Researcher: The target is a Helicobacter nucleotidyltransferase substrate binding protein of the HI0074 family: MFDKAFLNLDELKARDFSSFSTLEKEGIIQRFEILVELSWKVLKDFLENEGFLIASPKDAIRQAFSSKLFGVDIADKWLESLNIRNLTSHTYTQDALDKNVRFILDEFLPLVKNLQQILKGKLCDMG

The starting antibody Fv is: VH: QVQLVQSGAEVKKPGSSVKVSCKASGYTFNDQNMHWVRQAPGQGLEWIGVIGRLLREPAYNQKFKGRATITADKSTSTAYMELSSLRSEDTAVYYCARRKKSKGGRYTYEYVWGQGTLVTVSS VL: QIQLTQSPSSLSASVGDRVTITCSASSSINFLYWYQQKPGKAPKAWIYKASSLASGVPSRFSGSGSGTDYTLTISSLQPEDFATYYCQQNQFSPYTFGGGTKVEIK

Predicted complex (target, then binder):
Amino acid sequence: MFDKAFLNLDELKARDFSSFSTLEKEGIIQRFEILVELSWKVLKDFLENEGFLIASPKDAIRQAFSSKLFGVDIADKWLESLNIRNLTSHTYTQDALDKNVRFILDEFLPLVKNLQQILKGKLCDMG
Amino acid sequence: QVQLVQSGAEVKKPGSSVKVSCKASGYTFNDQNMHWVRQAPGQGLEWIGVIGRLLREPAYNQKFKGRATITADKSTSTAYMELSSLRSEDTAVYYCARRKKSKGGRYTYEYVWGQGTLVTVSS
Amino acid sequence: QIQLTQSPSSLSASVGDRVTITCSASSSINFLYWYQQKPGKAPKAWIYKASSLASGVPSRFSGSGSGTDYTLTISSLQPEDFATYYCQQNQFSPYTFGGGTKVEIK
């Protein structure tokens, strides 16, 4: 589910930004919201299997940093992504919509790819 | 537009301490992490540590743990790095660095560096 | 911690030459940076996320690579490009830098 949700959003990076309709941009926002949720839940599952108690998405990110899964600036970008997810229901202008879609494609997706690679490597090492 | 301005060069004796400042213009320290990096003459770059909102306490490269102290004053948007028990091998240019913030309030992957502070430790 | 090994440590080249610098990581990463540094100056952001040019960087520079192997290429070396280039990763703590590649005039 996580890997498929990533691929469904990541494949859109190949298109020109100008080619997206408003409806498509709204769909990108919706896929982003789903992928953020899946991301912190897979991270939570991994960290709880390591013996940590994870109560929230921000707890998951902070514990991942403490466990050296993320550098501090990568962890901060994840926290920024959570804040943007909380604000997407308030996207009332074309400028705000475009800004959020650019963030998702250019800045958020690299974080998810990084998480995917980290978890794949850790599970293989344990396996 | 964002600039990091560091304190001036210092000459110190072995065994003493030095405190380097880094003032961020255009925003408060609360909005992003501040890193410290040093470069000895003719050598490469070495990360010392970082302070920021994500961290309850500053984080340090193990090499400097116990001698380096990183602090911040959010009212003046200034970060500090203090290095104690100085030795001649601590002679270096010390840099602060942080992520570049766009006008939209989002941090890019790009970093902005201060101009550097030369610390010379000589007997 | 992630070790970054740059090659070569130095090179001599003429204006107009194609120059390639490599950076090898001890394990797989995807956030690799390049900095340009001139004597007496702070490092300048040059390339981020392996292939994205920082603001103001000429198009003759390019970055490529994935996993453990990364390159910085200058397609036609110019006089202002003589500098030391460092790779860096911020994906895992502690942040680490390559040893640098000094590009000198022949």

Where do they meet?

Modeller: H: and L: mark the heavy and light chains, target residues have no prefix, and numbering runs sequentially along each chain. H:L54 and H:L55 cover F65, while several polar side chains surround D73. CDR-H3 reaches K77, F103 and E107, and L:F31 rests against I74, P110, L111 and N114. All structures and outcomes here are computed, with no measurements behind them.

Researcher: In the first round, does H:R106→Y bind more tightly than the start?

Modeller: No, about as tightly, by prediction. This CDR-H3 arginine touches I84, K99 and F103 and hydrogen-bonds to N100, but puts its positive charge beside that of K99. Tyrosine lies against F103 and E107, apparently an even trade. The start remains the working design.

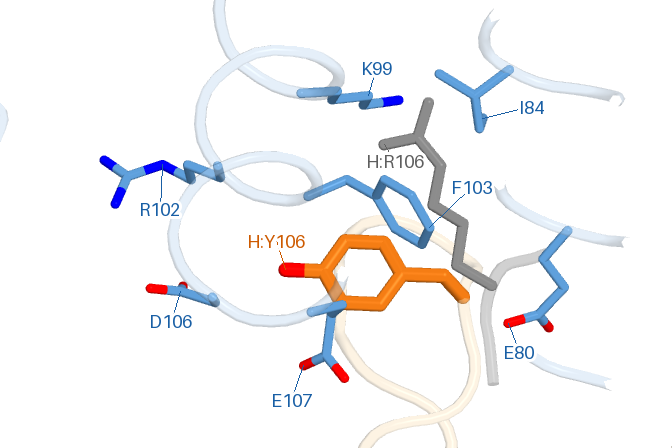
H:R106→Y near K99, F103 and E107, with the old side chain gray, the new one orange and target residues blue. Throughout, dashed lines are the polar contacts of just the one model drawn; a bond that most other predictions lack is treated as absent in the text.

Researcher: Does H:R106→A/H:Y107→D show enhanced affinity?

Modeller: No, predicted affinity is diminished, and the pair is dropped. Alanine lacks the arginine's reach, and H:Y107 starts with a backbone hydrogen bond to K77. The variant cannot be placed reliably, so its new contacts are unknown.

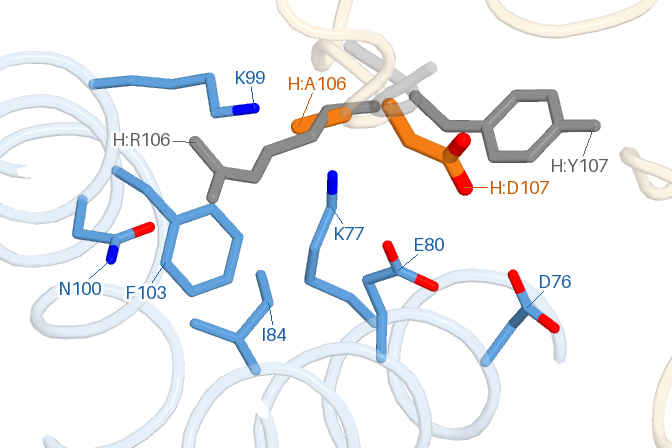
H:R106→A/H:Y107→D near K77, E80, I84 and F103.

Researcher: How does H:Y107→D alone rank against the working design?

Modeller: Below it in predicted binding, so tyrosine stays. The backbone bond to K77 survives, but the new carboxylate sits near E80, suggesting charge repulsion. H:R99 also loses its salt bridge to D73.

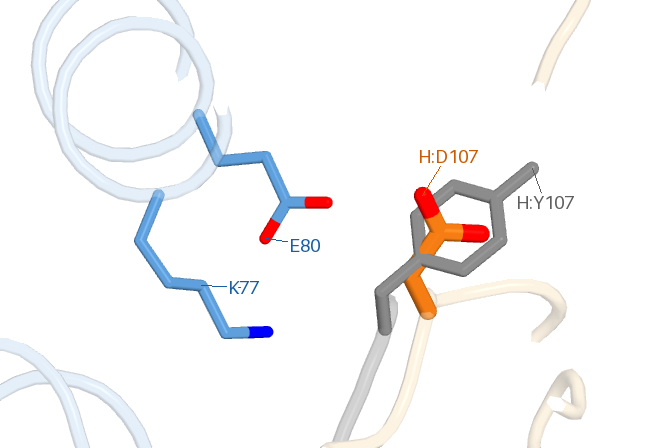
H:Y107→D beside K77 and E80.

Researcher: Does L:F92→Y/L:S93→D favour or disfavour binding?

Modeller: It favours binding in the model, and both replacements join the working design. In CDR-L3, the ring at L:92 keeps L69 but leaves I118. Aspartate, like serine, only grazes G71 and V72, and now brushes F65 too. L:Y95 loses a hydrogen bond to D73. These contacts don't explain the gain, and neither replacement can be credited alone.

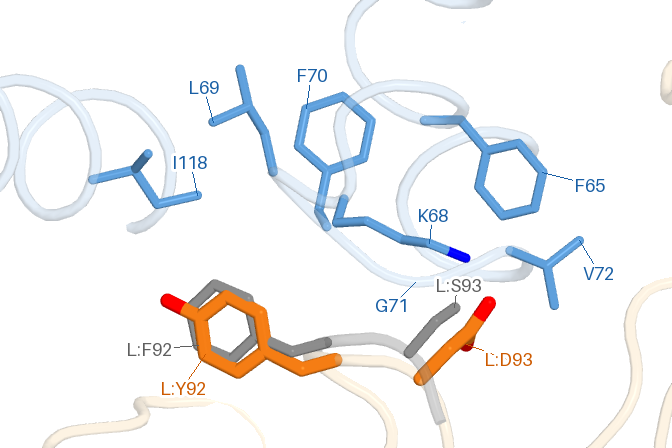
L:F92→Y/L:S93→D near L69, G71, V72 and I118.

Researcher: After L:Y95→W, does binding go down?

Modeller: No, predicted binding goes up, and tryptophan is kept. The tyrosine hydrogen-bonds to the backbone of V72 and D73, whereas tryptophan hardly reaches D73. Nearby, however, L:Y92 gains contact with F70, and L:D93 settles against G71 and bonds to the V72 backbone. The larger ring may help by reseating CDR-L3.

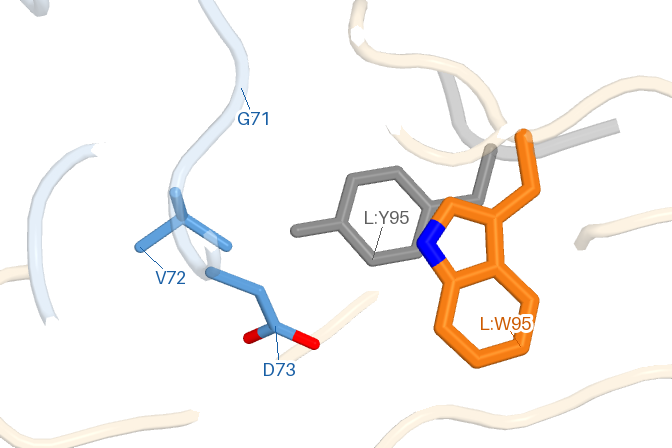
L:Y95→W near G71, V72 and D73.

Researcher: Does L:Y92→F/L:D93→Y bind more tightly than the working design?

Modeller: No, it is expected to bind far less tightly and is discarded. The existing pair fits along the L69 to V72 stretch, while the variant has no trustworthy pose. Since the starting design accommodates phenylalanine at L:92, a bulky ring displacing the hydrogen-bonding aspartate is the likelier cause, though it is not isolated.

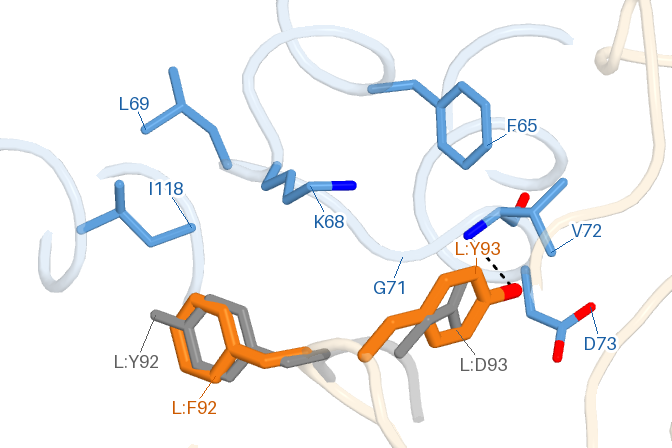
L:Y92→F/L:D93→Y near L69, G71 and V72.

Researcher: Is affinity enhanced by H:Y107→I/H:Y111→F?

Modeller: No, computed affinity is comparable, and neither is adopted. Isoleucine keeps the backbone bond to K77, which needs no aromatic ring. Phenylalanine lacks the hydroxyl for bonding to D73, and the H:R99 salt bridge goes too. New hydrogen bonds to D73 from L:N90 and L:W95 may compensate.

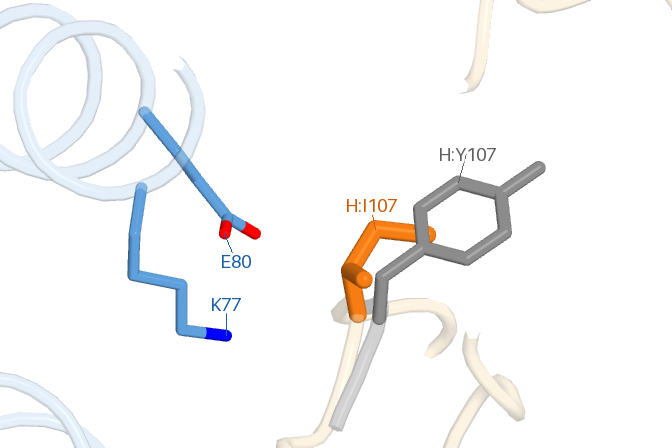
H:Y107→I beside K77 and E80.

Researcher: Where does H:N33→L/L:N30→S rank?

Modeller: Level with the working design in predicted binding, so both asparagines stay. In CDR-H1, leucine keeps V72 and exchanges hydrogen bonds to D73 and D76 for packing. In CDR-L1, serine preserves the bond to N114 and adds one to Q117. Neighbouring contacts around V72 and D73 shift both ways, with no evident net benefit.

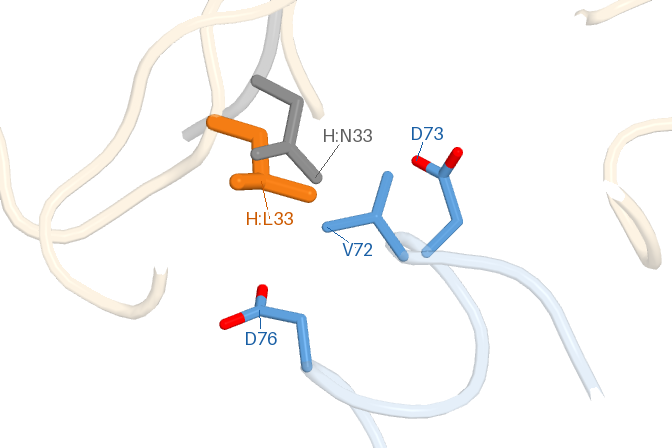
H:N33→L near V72, D73 and D76.

Researcher: Is L:F31→Y favourable or unfavourable for binding?

Modeller: Strongly unfavourable, the prediction says, so phenylalanine stays. Tyrosine holds on to I74 and P110 but loses L111 and N114. Only a hydroxyl has been added, which suggests that this largely nonpolar pocket has little room for it or cannot satisfy it once buried.

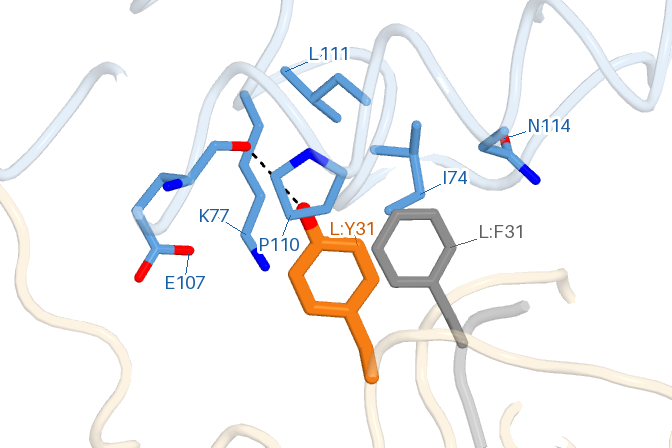
L:F31→Y among I74, P110, L111 and N114.

Researcher: Does binding fall with H:R106→E?

Modeller: No, it stays level in the model, and the working design is unchanged. Glutamate gives up the arginine's contacts with I84, K99, N100 and F103 and approaches the similarly charged E80. Meanwhile H:R99 switches its salt bridge from D73 to E80, and the H:G104 backbone bonds to K99. Those loop adjustments may offset the losses.

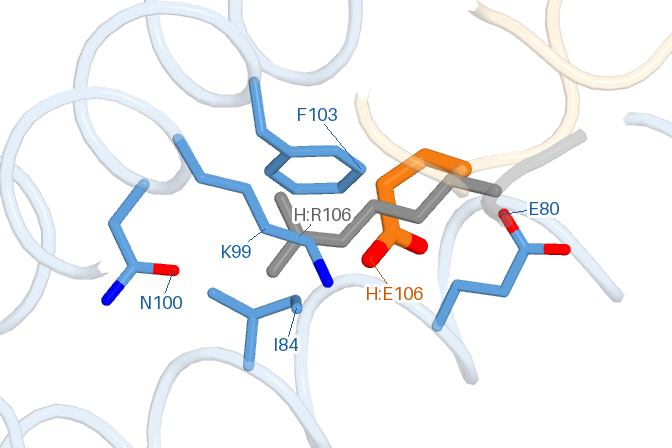
H:R106→E near E80, I84, K99 and F103.

Researcher: With the current light chain, does H:R106→Y give tighter binding?

Modeller: Yes, predicted binding is tighter, and it is carried forward. Tyrosine again trades I84, K99 and N100 for E107 while keeping F103. This time the H:Y107 backbone also bonds to E80, and H:Y109 meets P110. The same replacement makes no clear difference in the first round, so its value seems to depend on the altered CDR-L3.

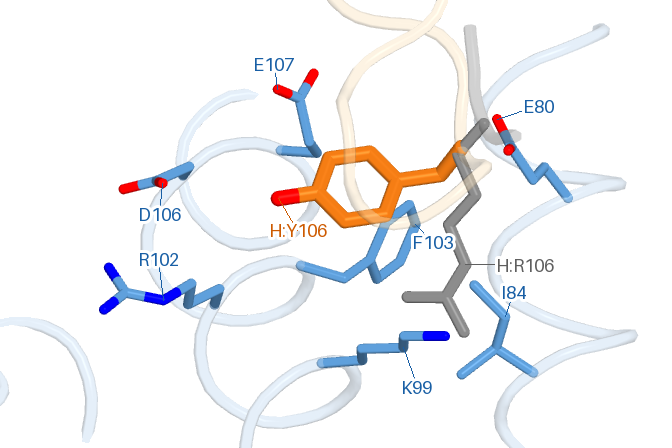
H:R106→Y near I84, F103 and E107.

Researcher: Does H:Y106→K enhance affinity?

Modeller: No, modelled affinity is diminished, so tyrosine remains. Lysine behaves much like arginine, lying along I84 and F103 and bonding to N100. It leaves E107, and both H:Y109 and L:K49 lose contact with P110. The ring may be better at holding these neighbours against the target.

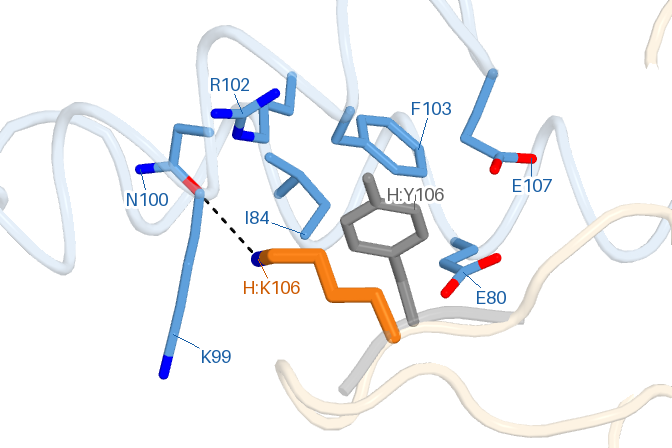
H:Y106→K near I84, N100, F103 and E107.

Researcher: How should H:Y109→N/L:F31→A be ranked?

Modeller: Far below the working design in predicted binding, and it is set aside. Asparagine hydrogen-bonds to K77 and E107 but lacks the tyrosine's packing on them and on P110. Alanine makes no lasting contact in the pocket that L:F31 fills. Lost aromatic surface is a plausible cause, though each replacement's share is unknown.

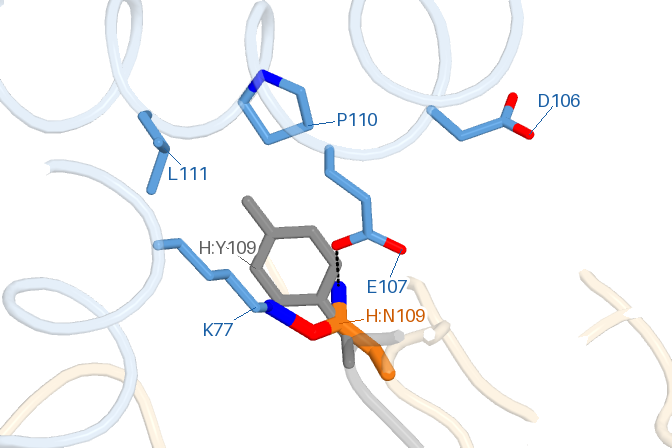
H:Y109→N near K77, E107 and P110.

Researcher: Does H:Y106→L/L:K49→W favour binding or disfavour it?

Modeller: It is predicted to disfavour binding, so neither is kept. Leucine touches I84 and F103 but misses E107. In CDR-L2, tryptophan retains P110 without the lysine's hydrogen bond to the D106 backbone. The bond from H:Y107 to E80 also disappears. Either replacement, or both, could be responsible.

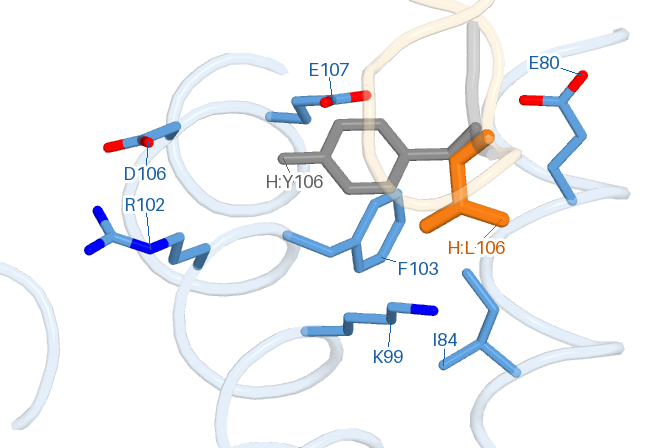
H:Y106→L near I84, F103 and E107.

Researcher: Does binding drop after H:L54→V?

Modeller: No, computed binding stays level, and leucine is retained. At this CDR-H2 position, valine keeps F65, V72 and A75, loses R62 and L79, and picks up D76. A shorter hydrophobic side chain apparently covers enough of the patch.

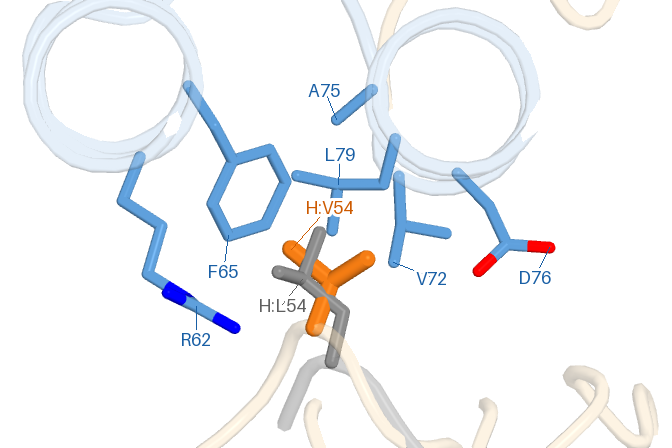
H:L54→V near F65, V72, A75 and L79.

Researcher: Which design is best overall?

Modeller: The one carrying H:R106→Y/L:F92→Y/L:S93→D/L:Y95→W. Its predicted binding is far better than the start's, and its interface is modelled with confidence: VH: QVQLVQSGAEVKKPGSSVKVSCKASGYTFNDQNMHWVRQAPGQGLEWIGVIGRLLREPAYNQKFKGRATITADKSTSTAYMELSSLRSEDTAVYYCARRKKSKGGYYTYEYVWGQGTLVTVSS VL: QIQLTQSPSSLSASVGDRVTITCSASSSINFLYWYQQKPGKAPKAWIYKASSLASGVPSRFSGSGSGTDYTLTISSLQPEDFATYYCQQNQYDPWTFGGGTKVEIK

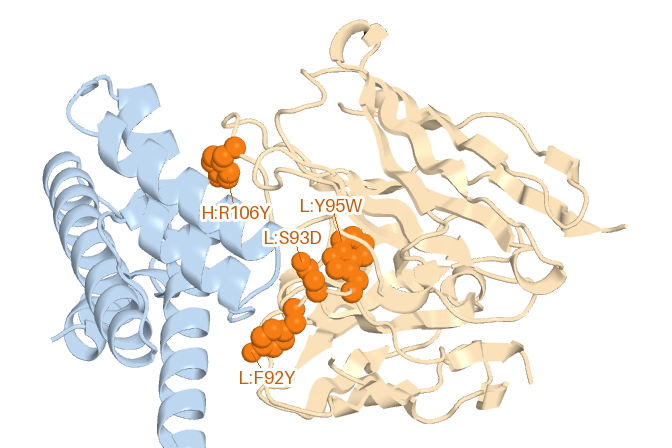
The final complex, with the target pale blue, the binder pale orange and side chains that differ from the start as orange spheres.

Researcher: What does this target want from a binder?

Modeller: The predictions favour aromatic rings along the surface from F103 to N114: phenylalanine at L:31, tyrosine at H:106 once CDR-L3 is altered, and probably tyrosine at H:109. Along L69 to V72, they favour L:Y92 for packing together with L:D93 for a backbone hydrogen bond, supported by L:W95.

The F65 patch suits a hydrophobic H:54, either leucine or valine. D73 sits among polar partners, H:N33, H:H35, H:R99 and H:Y111, although some of those bonds can be traded without predicted cost.

The predictions argue against an added hydroxyl at L:31, aspartate at H:107 beside E80, and lysine in place of H:Y106. On the weaker evidence of paired replacements, they also discourage a bulky ring at L:93, shrinking L:31 and H:109 together, and combining leucine at H:106 with tryptophan at L:49.